Tuning a minibinder against an ArsR-type domain

The surface our binder covers centres on one helix of a bacterial HTH arsR-type domain-containing protein, a member of a family of helix-turn-helix DNA-binding proteins. Along this helix, small polar and charged side chains surround an exposed phenylalanine and valine. The binder is a helical minibinder of 92 residues. Nothing here has been made or tested in a lab: the structures and the effects on binding are all computed.

Target sequence: MKNPARAAALFHALADQTRLDILDELRGGECCVCELTDHLQAGQSRLSFHLKVLKDAGVIVDRRDGRWMYYSLNTDVIEELSGLVESFRLQKRSRRAASCG

Starting binder: SLEELLAIGDASDAVDAAFAIAAENGGDYDLLFDVFDRLLGELSPEERRRRGERMARLFGHPDKAEEFGRMYEALPEEREEIFDEDDARYRQ

Structure prediction before any mutation:
């Protein structure tokens, strides 16, 4: 693993049910806080906290449009996470050494 | 419980009691967020800032405490903008 501290920070940002629910909602496109409160039936102060955790880790990005703040998935970081998980797959080409011989 | 904390009558005391319960329960923060969602608007801006900083430290983000404090300090202003009827005034 090239950067275990960064990988740990990314996985830590995902390690919360509310944060996973936010990410699942953002799969449909960008949302403002009001849309997330409606869709997730969750309070604004709770969502604002979790959105900041995700943003600080880089998992989501924000965009200001007038008075509204919109959030969306950071596709580069989502691909990075996918690659981290893929890196744990068993290698099919490992040698069949005589075990314990 | 949420009902017991809301019955305290002083929003600052109720939120502080919720923090104490969260610390005792080893990270079960749902009650803390429930109290925050209900009582945030009764706190002064400085009281919200202090509790936002404390929230950040409780969740393991002490290096971000000032940022979380400023976020919570501003939250009721964002609610007021949401209820602003500027869209109705732009039709002139």
């Amino acid at each position: 693993m090239k950067n275990p501290a960064r990988a740990a920070a990314l996985f830590h940002a995902l390690a919360d049910q509310t944060r996973l629910d936010i990410l699942d909602e953002l799969r449909g496109g960008e949302c403002c806080v009001c849309e997330l409160t409606d869709h997730l039936q969750a309070g604004q102060s709770r969502l604002s906290f979790h959105l900041k955790v995700l943003k600080d880790a880089g998992v989501i990005v924000d965009r200001r449009d007038g008075r509204w703040m919109y959030y969306s998935l950071n596709t580069d970081v989502i691909e990075e996470l996918s690659g981290l998980v893929e890196s744990f797959r068993l290698q099919k080409r490992s040698r069949r050494a005589a075990s314990c011989g | 419980s949420l009902e017991e904390l809301l019955a305290i009558g002083d929003a600052s005391d109720a939120v502080d009691a919720a923090f104490a319960i969260a610390a005792e329960n080893g990270g079960d923060y749902d009650l803390l967020f429930d109290v925050f969602d209900r009582l945030l608007g009764e706190l002064s801006p400085e009281e919200r800032r202090r509790r936002g900083e404390r929230m950040a430290r409780l969740f393991g983000h002490p290096d971000k405490a000032e940022e979380f404090g400023r976020m919570y300090e501003a939250l009721p202003e964002e609610r007021e903008e949401i209820f602003d009827e500027d869209d109705a005034r732009y039709r002139q």

In the starting model, the binder's third, fourth and fifth helices gather around the target's S45, R46, F49, K52 and V53, and binder D34 and D37 form salt bridges with target R46. Each step applies one or two swaps to the current lead, the best design so far, and compares the result with it. Swaps always name binder residues.

1. Problem: Binder F68, in the fifth helix, rests against the target's F49, K52 and V53. Is F68L predicted to be tolerated without loss of affinity? Solution: No, predicted affinity falls sharply, and the starting design remains the lead. The variant cannot be placed reliably on the target, so there are no new contacts to read. Leucine is hydrophobic too, but it probably lacks the broad, flat face needed to span this patch.

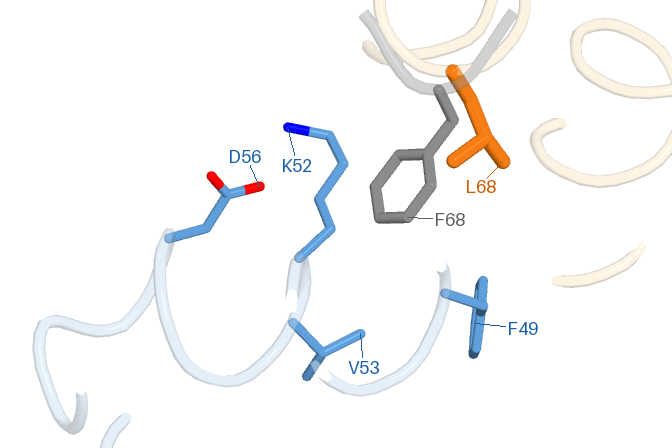
F68L beside target F49, K52, V53 and D56, with the old side chain in gray, the new one in orange and target residues in blue. The close-ups each come from a single predicted structure, whose polar contacts are dashed; only those that persist from model to model count as bonds in the text.

2. Problem: Binder F33, in the third helix, lies against target R46, F49 and H50, while M71, in the fifth, covers target S48 and K52. Does the F33M/M71E variant bind less well than the current lead in the model? Solution: Yes, far less well, and both swaps are dropped. No trustworthy complex emerges. Losing an aromatic ring could hurt, as could putting a charge where methionine made close contact, but the pair does not let us divide the blame.

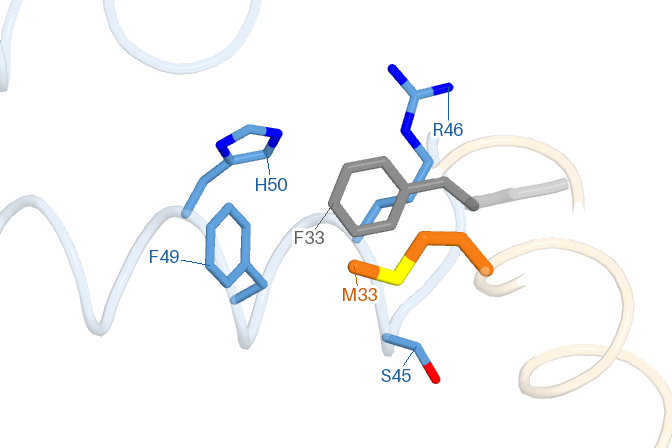
The F33M swap, shown with target S45, R46, F49 and H50.

3. Problem: Binder M55, in the fourth helix, touches target F49. True or false: M55I makes for a weaker predicted binder. Solution: False; its computed binding barely shifts, and the lead stays as it is. I55 still meets F49, though the binder settles differently. Its D37 loses the salt bridge to target R46, while F33 and D37 gain contact with target S45. These changes may roughly cancel.

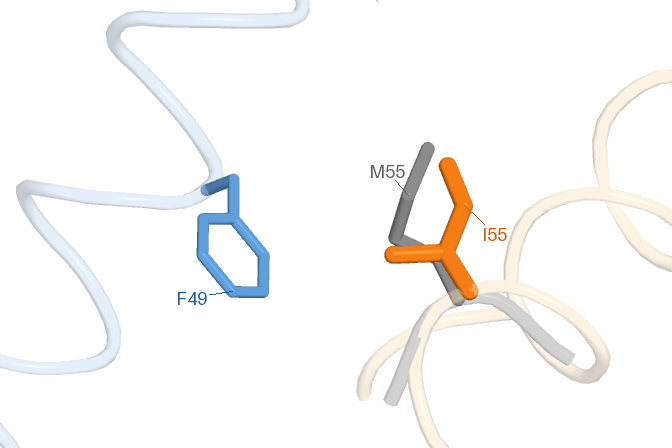
The M55I swap next to target F49.

4. Problem: Binder F59, also in the fourth helix, is another neighbour of target F49. In what direction, if any, would F59Q move predicted binding? Solution: Upward, and F59Q joins the lead. Glutamine keeps the contact with F49, and nothing else changes notably, so the contacts do not explain the gain. One possibility is that a slimmer, polar side chain sits more comfortably at this edge of the hydrophobic cluster.

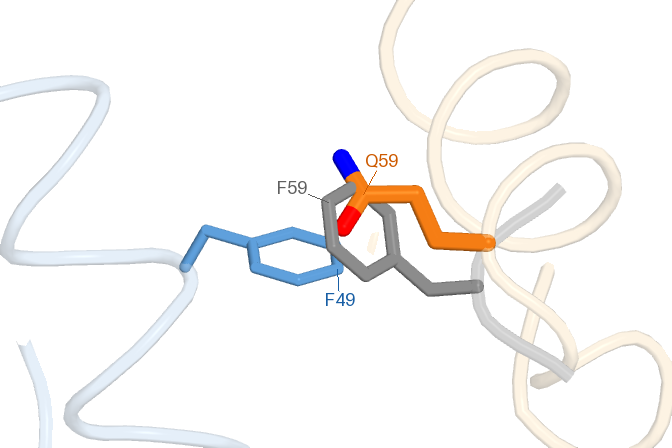
The F59Q swap next to target F49.

5. Problem: Binder Y72, in the fifth helix, lies against target S45 and F49 and hydrogen-bonds to the S45 backbone. Going by the predictions, is Y72I worth synthesizing if my goal is tighter binding? Solution: No, it probably binds far worse, and we keep tyrosine. The model finds no convincing placement for the variant. Isoleucine has neither the ring nor the hydroxyl, so it likely gives up both the packing and the hydrogen bond.

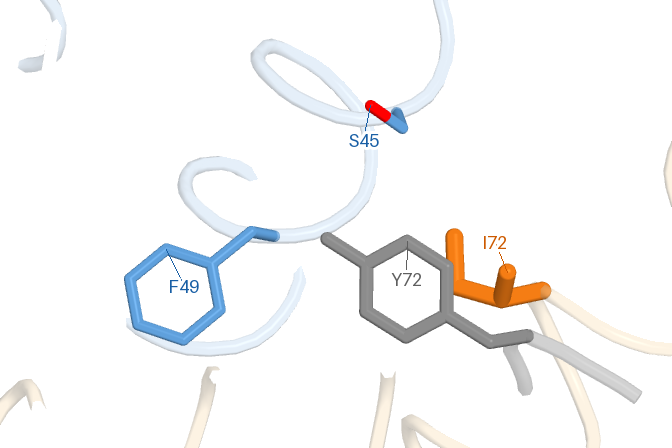
The Y72I swap with target S45 and F49.

6. Problem: Two binder loop residues change here: G27, which has no lasting contact with the target, and R79, which in the current lead only grazes target C34, T37 and Q44. Would G27D/R79I be expected to bind weaker than the lead, or stronger? Solution: Probably neither; the two are roughly equal, and the swaps are not kept. D27 stays clear of the target, and I79 leans on Q44. Trading glancing contacts for a small peripheral one seems to matter little.

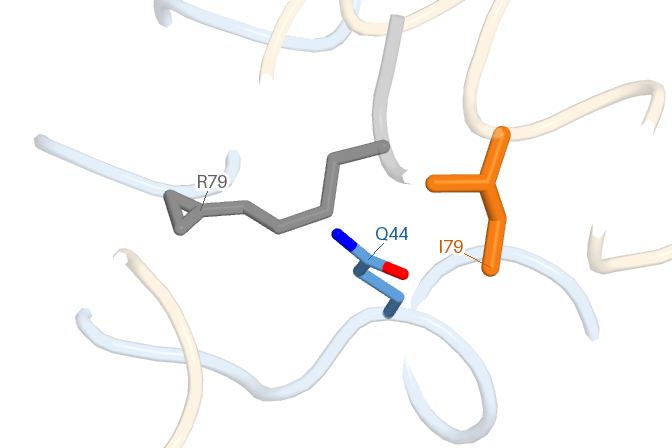
R79I near target Q44, with the old binder laid onto the new pose.

7. Problem: Binder H61, in the loop between the fourth and fifth helices, sits against target V53. Is H61I tolerated without loss of modelled affinity? Solution: No, the predicted loss is large, and the lead is unchanged. The variant has no dependable pose. Isoleucine looks like a natural partner for valine, but its branching close to the backbone may fit this loop less well than a flat ring does.

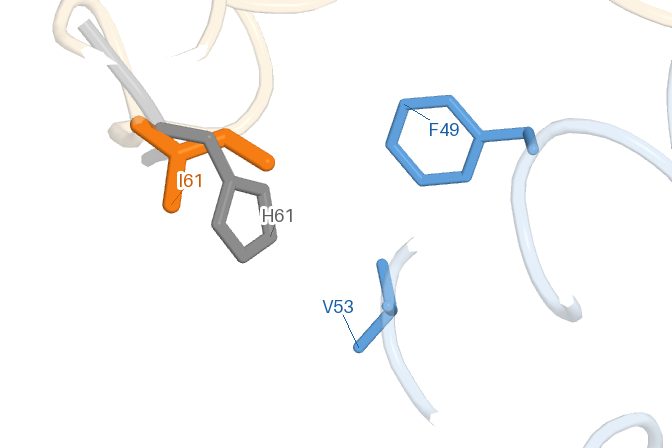
H61I near target F49 and V53, with the variant laid onto the earlier design's pose.

8. Problem: Binder K64, in the same loop, just brushes target D56. Is the K64V variant predicted to bind less well than the current lead? Solution: Yes, much less well, so lysine stays. V64 presses against target V53 and D56, and the pose shifts. Binder D30 gains a salt bridge to target R46, but F33 loses target H50 and D37 loses target G43. A hydrophobic group probably suits the acidic D56 poorly, and the new contacts evidently do not compensate.

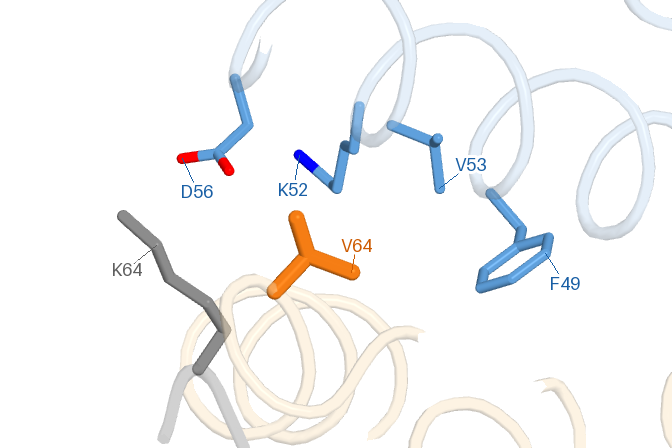
The K64V swap with target F49, K52, V53 and D56.

9. Problem: We return to binder H61, against target V53, and also change D87, a tail residue with no steady hold on the target. True or false: H61Y/D87P weakens predicted binding. Solution: False, it becomes a stronger binder in the model, and both swaps enter the lead. Y61 keeps V53 and reaches target H12, while P87 meets target C32 and W68. The backbone of binder Q59 also gains a hydrogen bond to H12, and binder F83 touches target V33. Alongside step 7, this suggests that position 61 favors a ring, though proline could account for some or all of the gain.

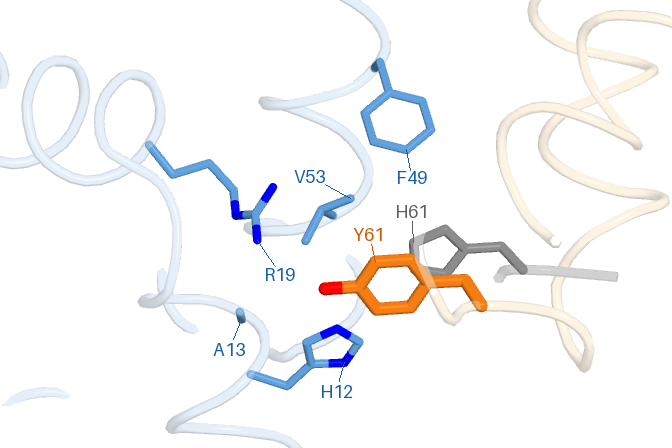
The H61Y swap with target H12, A13, R19, F49 and V53.

10. Problem: Binder E67, in the fifth helix, forms a salt bridge with target K52 but also sits near the like charge of target D56. Which way, if any, would E67M move computed binding? Solution: Downward, and the swap is set aside. M67 lies against K52 and D56, and binder K64 picks up a salt bridge to D56. The pairing with K52 is gone, however, and it was apparently worth more than relief from the repulsion.

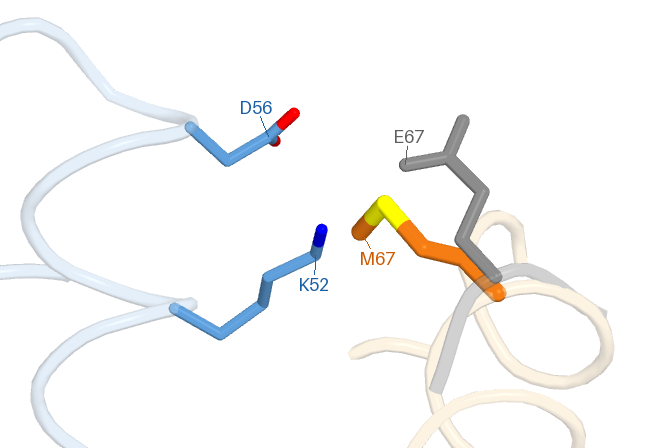
The E67M swap with target K52 and D56.

11. Problem: Binder Y90, near the end of the tail, rests on target W68 in the current lead. If I want tighter binding, do the predictions make Y90F worth synthesizing? Solution: No, it probably binds worse, and Y90 stays. F90 has no steady contact with the target, and other contacts rearrange, including loss of the hydrogen bond from binder Q59's backbone to target H12. The hydroxyl may help position the tail, although no hydrogen bond from it to the target is seen.

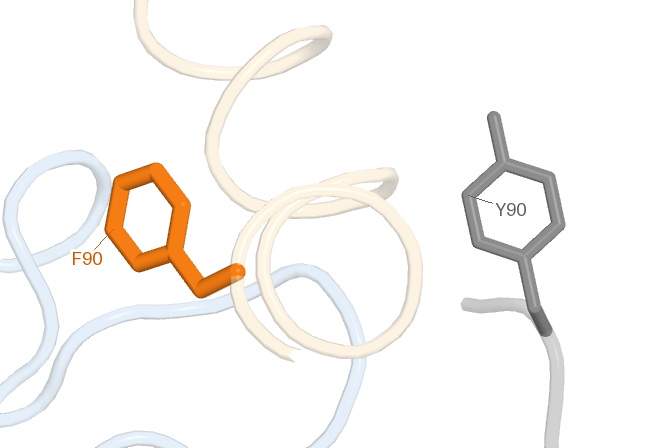
Y90F, with the old binder laid onto the new pose and no target residue close enough to draw.

12. Problem: Neither binder G41, in the third helix, nor A88, in the tail, makes lasting contact with the target. Would G41F/A88E be expected to bind weaker than the current lead, or stronger? Solution: Stronger, most likely, and both swaps are carried forward. Neither new side chain engages the target. Binder R89 gains a salt bridge to target D62 while approaching the like-charged target K55, and some contacts around target G43, S45 and R46 fade. The effect is probably indirect, perhaps a steadier helix or a repositioned tail, and neither swap can be credited alone.

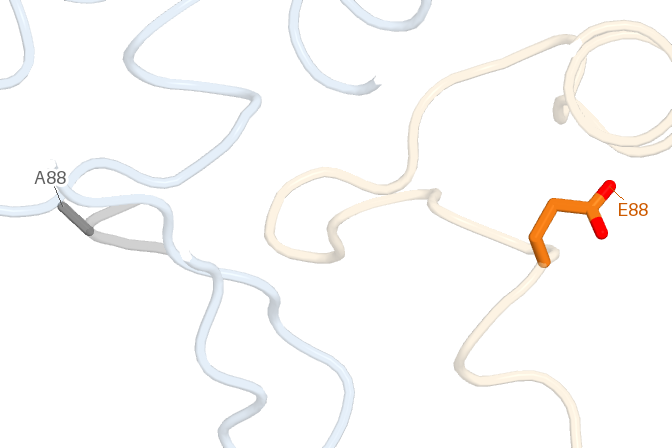
A88E, with the old binder laid onto the new pose and no target residue near enough to show.

13. Problem: In the current lead's tail, F83 no longer holds the target steadily, and R89 pairs with target D62 close to K55. Is F83H/R89K tolerated without loss of predicted affinity? Solution: Yes, with modelled affinity about unchanged, so the lead stands. Neither H83 nor K89 makes steady contact, the pose shifts, and binder D84 leaves target M69. The salt bridge to D62 seems dispensable, perhaps because the repulsion from K55 disappears with it.

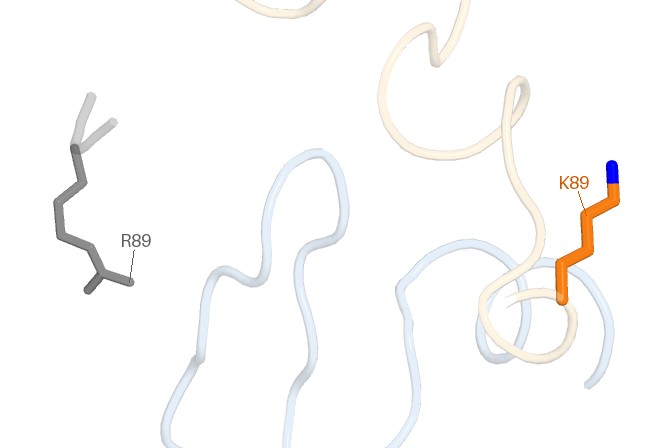
R89K, with the old binder laid onto the new pose and no target residue within drawing distance.

14. Problem: Binder E67 pairs with target K52 near D56, and M71, a helical turn away, covers target S48 and K52. Does E67Q/M71E bind less well than the current lead in the model? Solution: Yes, far less well, and neither swap is kept. No reliable pose is found, so a glutamate at 71 evidently cannot stand in for the one at 67. Both variants containing M71E fare badly, which casts suspicion on it, but it never appears alone, and step 10 suggests that removing the charge at 67 has its own cost.

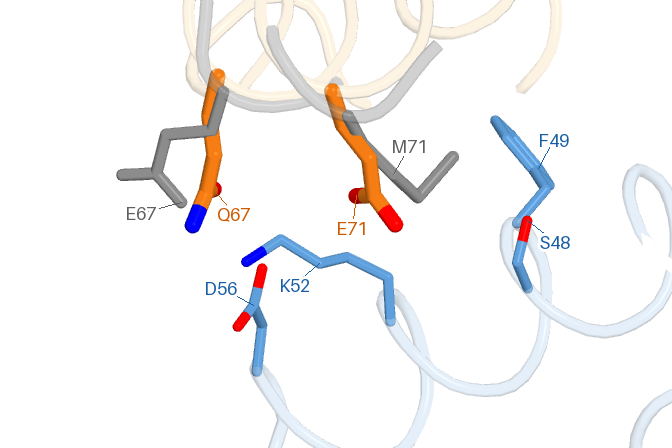
The E67Q/M71E swaps with target S48, F49, K52 and D56.

15. Problem: Binder A56, in the fourth helix, only skims target F49, and D84, in the tail, touches target M69. True or false: A56I/D84F gives a weaker predicted binder. Solution: True, much weaker, and the lead is retained. I56 presses on F49, F84 lands on target S48, and the pose shifts. Binder M55 loses F49, F33 loses target H50, and D37 loses its salt bridge to target R46, although D30 gains one. Either larger side chain could be pushing the binder out of position.

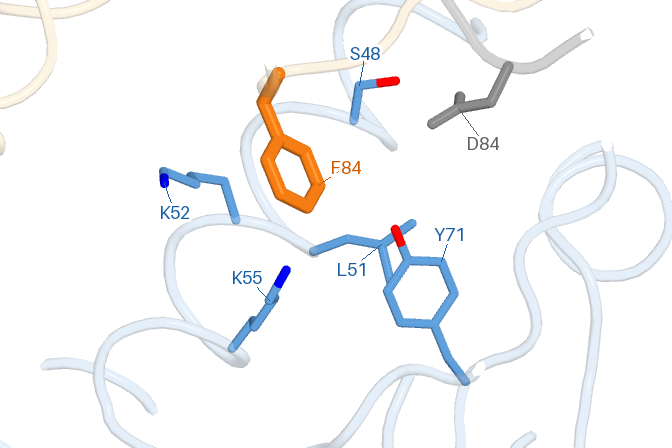
D84F with target S48, L51, K52, K55 and Y71, with the old binder laid onto the new pose.

16. Problem: Binder A56, with its light touch on target F49, now changes by itself. In what direction, if any, would A56V move predicted binding? Solution: Steeply downward, so alanine stays. V56 makes fuller contact with F49, and binder K64 gains a salt bridge to target D56, but binder Q59's backbone loses its hydrogen bond to target H12. Together with step 15, this suggests there is little room here for a branched side chain, which is also less at home in a helix than alanine.

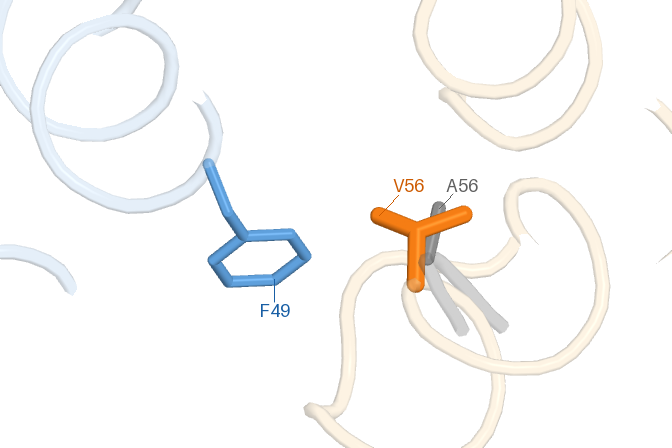
The A56V swap next to target F49.

The best design overall is the lead from step 12, carrying G41F/F59Q/H61Y/D87P/A88E. It is predicted to bind far better than the starting design, and its modelled interface is a confident one.

Final binder: SLEELLAIGDASDAVDAAFAIAAENGGDYDLLFDVFDRLLFELSPEERRRRGERMARLQGYPDKAEEFGRMYEALPEEREEIFDEDPERYRQ

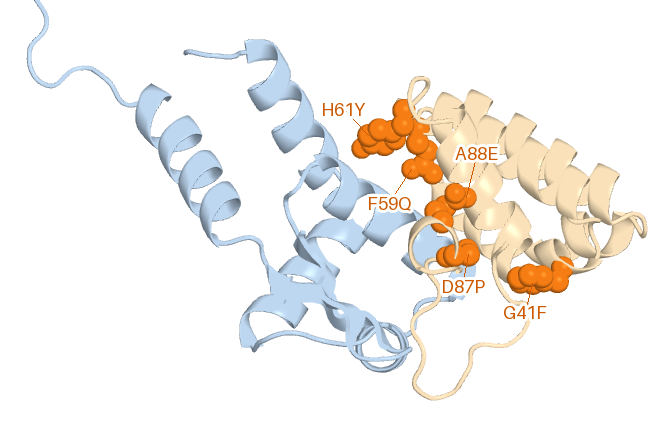
The whole final complex, with the target in pale blue, the binder in pale orange and the side chains that differ from the start as orange spheres.

So what does this target want from a binder? The predictions favor a close-fitting collar around target F49. Keep an aromatic ring at binder position 68, spanning target F49, K52 and V53, and a tyrosine at 72, which also hydrogen-bonds to the backbone of target S45. Binder F33 and M71 look worth keeping, although they were only changed in pairs. Around the same F49, binder position 55 accepts methionine or isoleucine, 59 does better with glutamine than phenylalanine, and 56 is best left small. Binder position 61 appears to want a ring against target V53, with tyrosine also reaching target H12.

At the rim, the models favor complementary charges: binder E67 against target K52, and K64 near target D56. Binder D34 and D37 pair with target R46 in the final model, though neither was swapped. The tail is more forgiving at 79, 83 and 89, but prefers tyrosine to phenylalanine at 90. Avoid shrinking the aromatics at 68 and 72, replacing the charges at 64 and 67 with hydrophobic groups, or putting valine or isoleucine at 56 or isoleucine at 61. In these predictions, a side chain that touches more of the target does not necessarily make a better binder.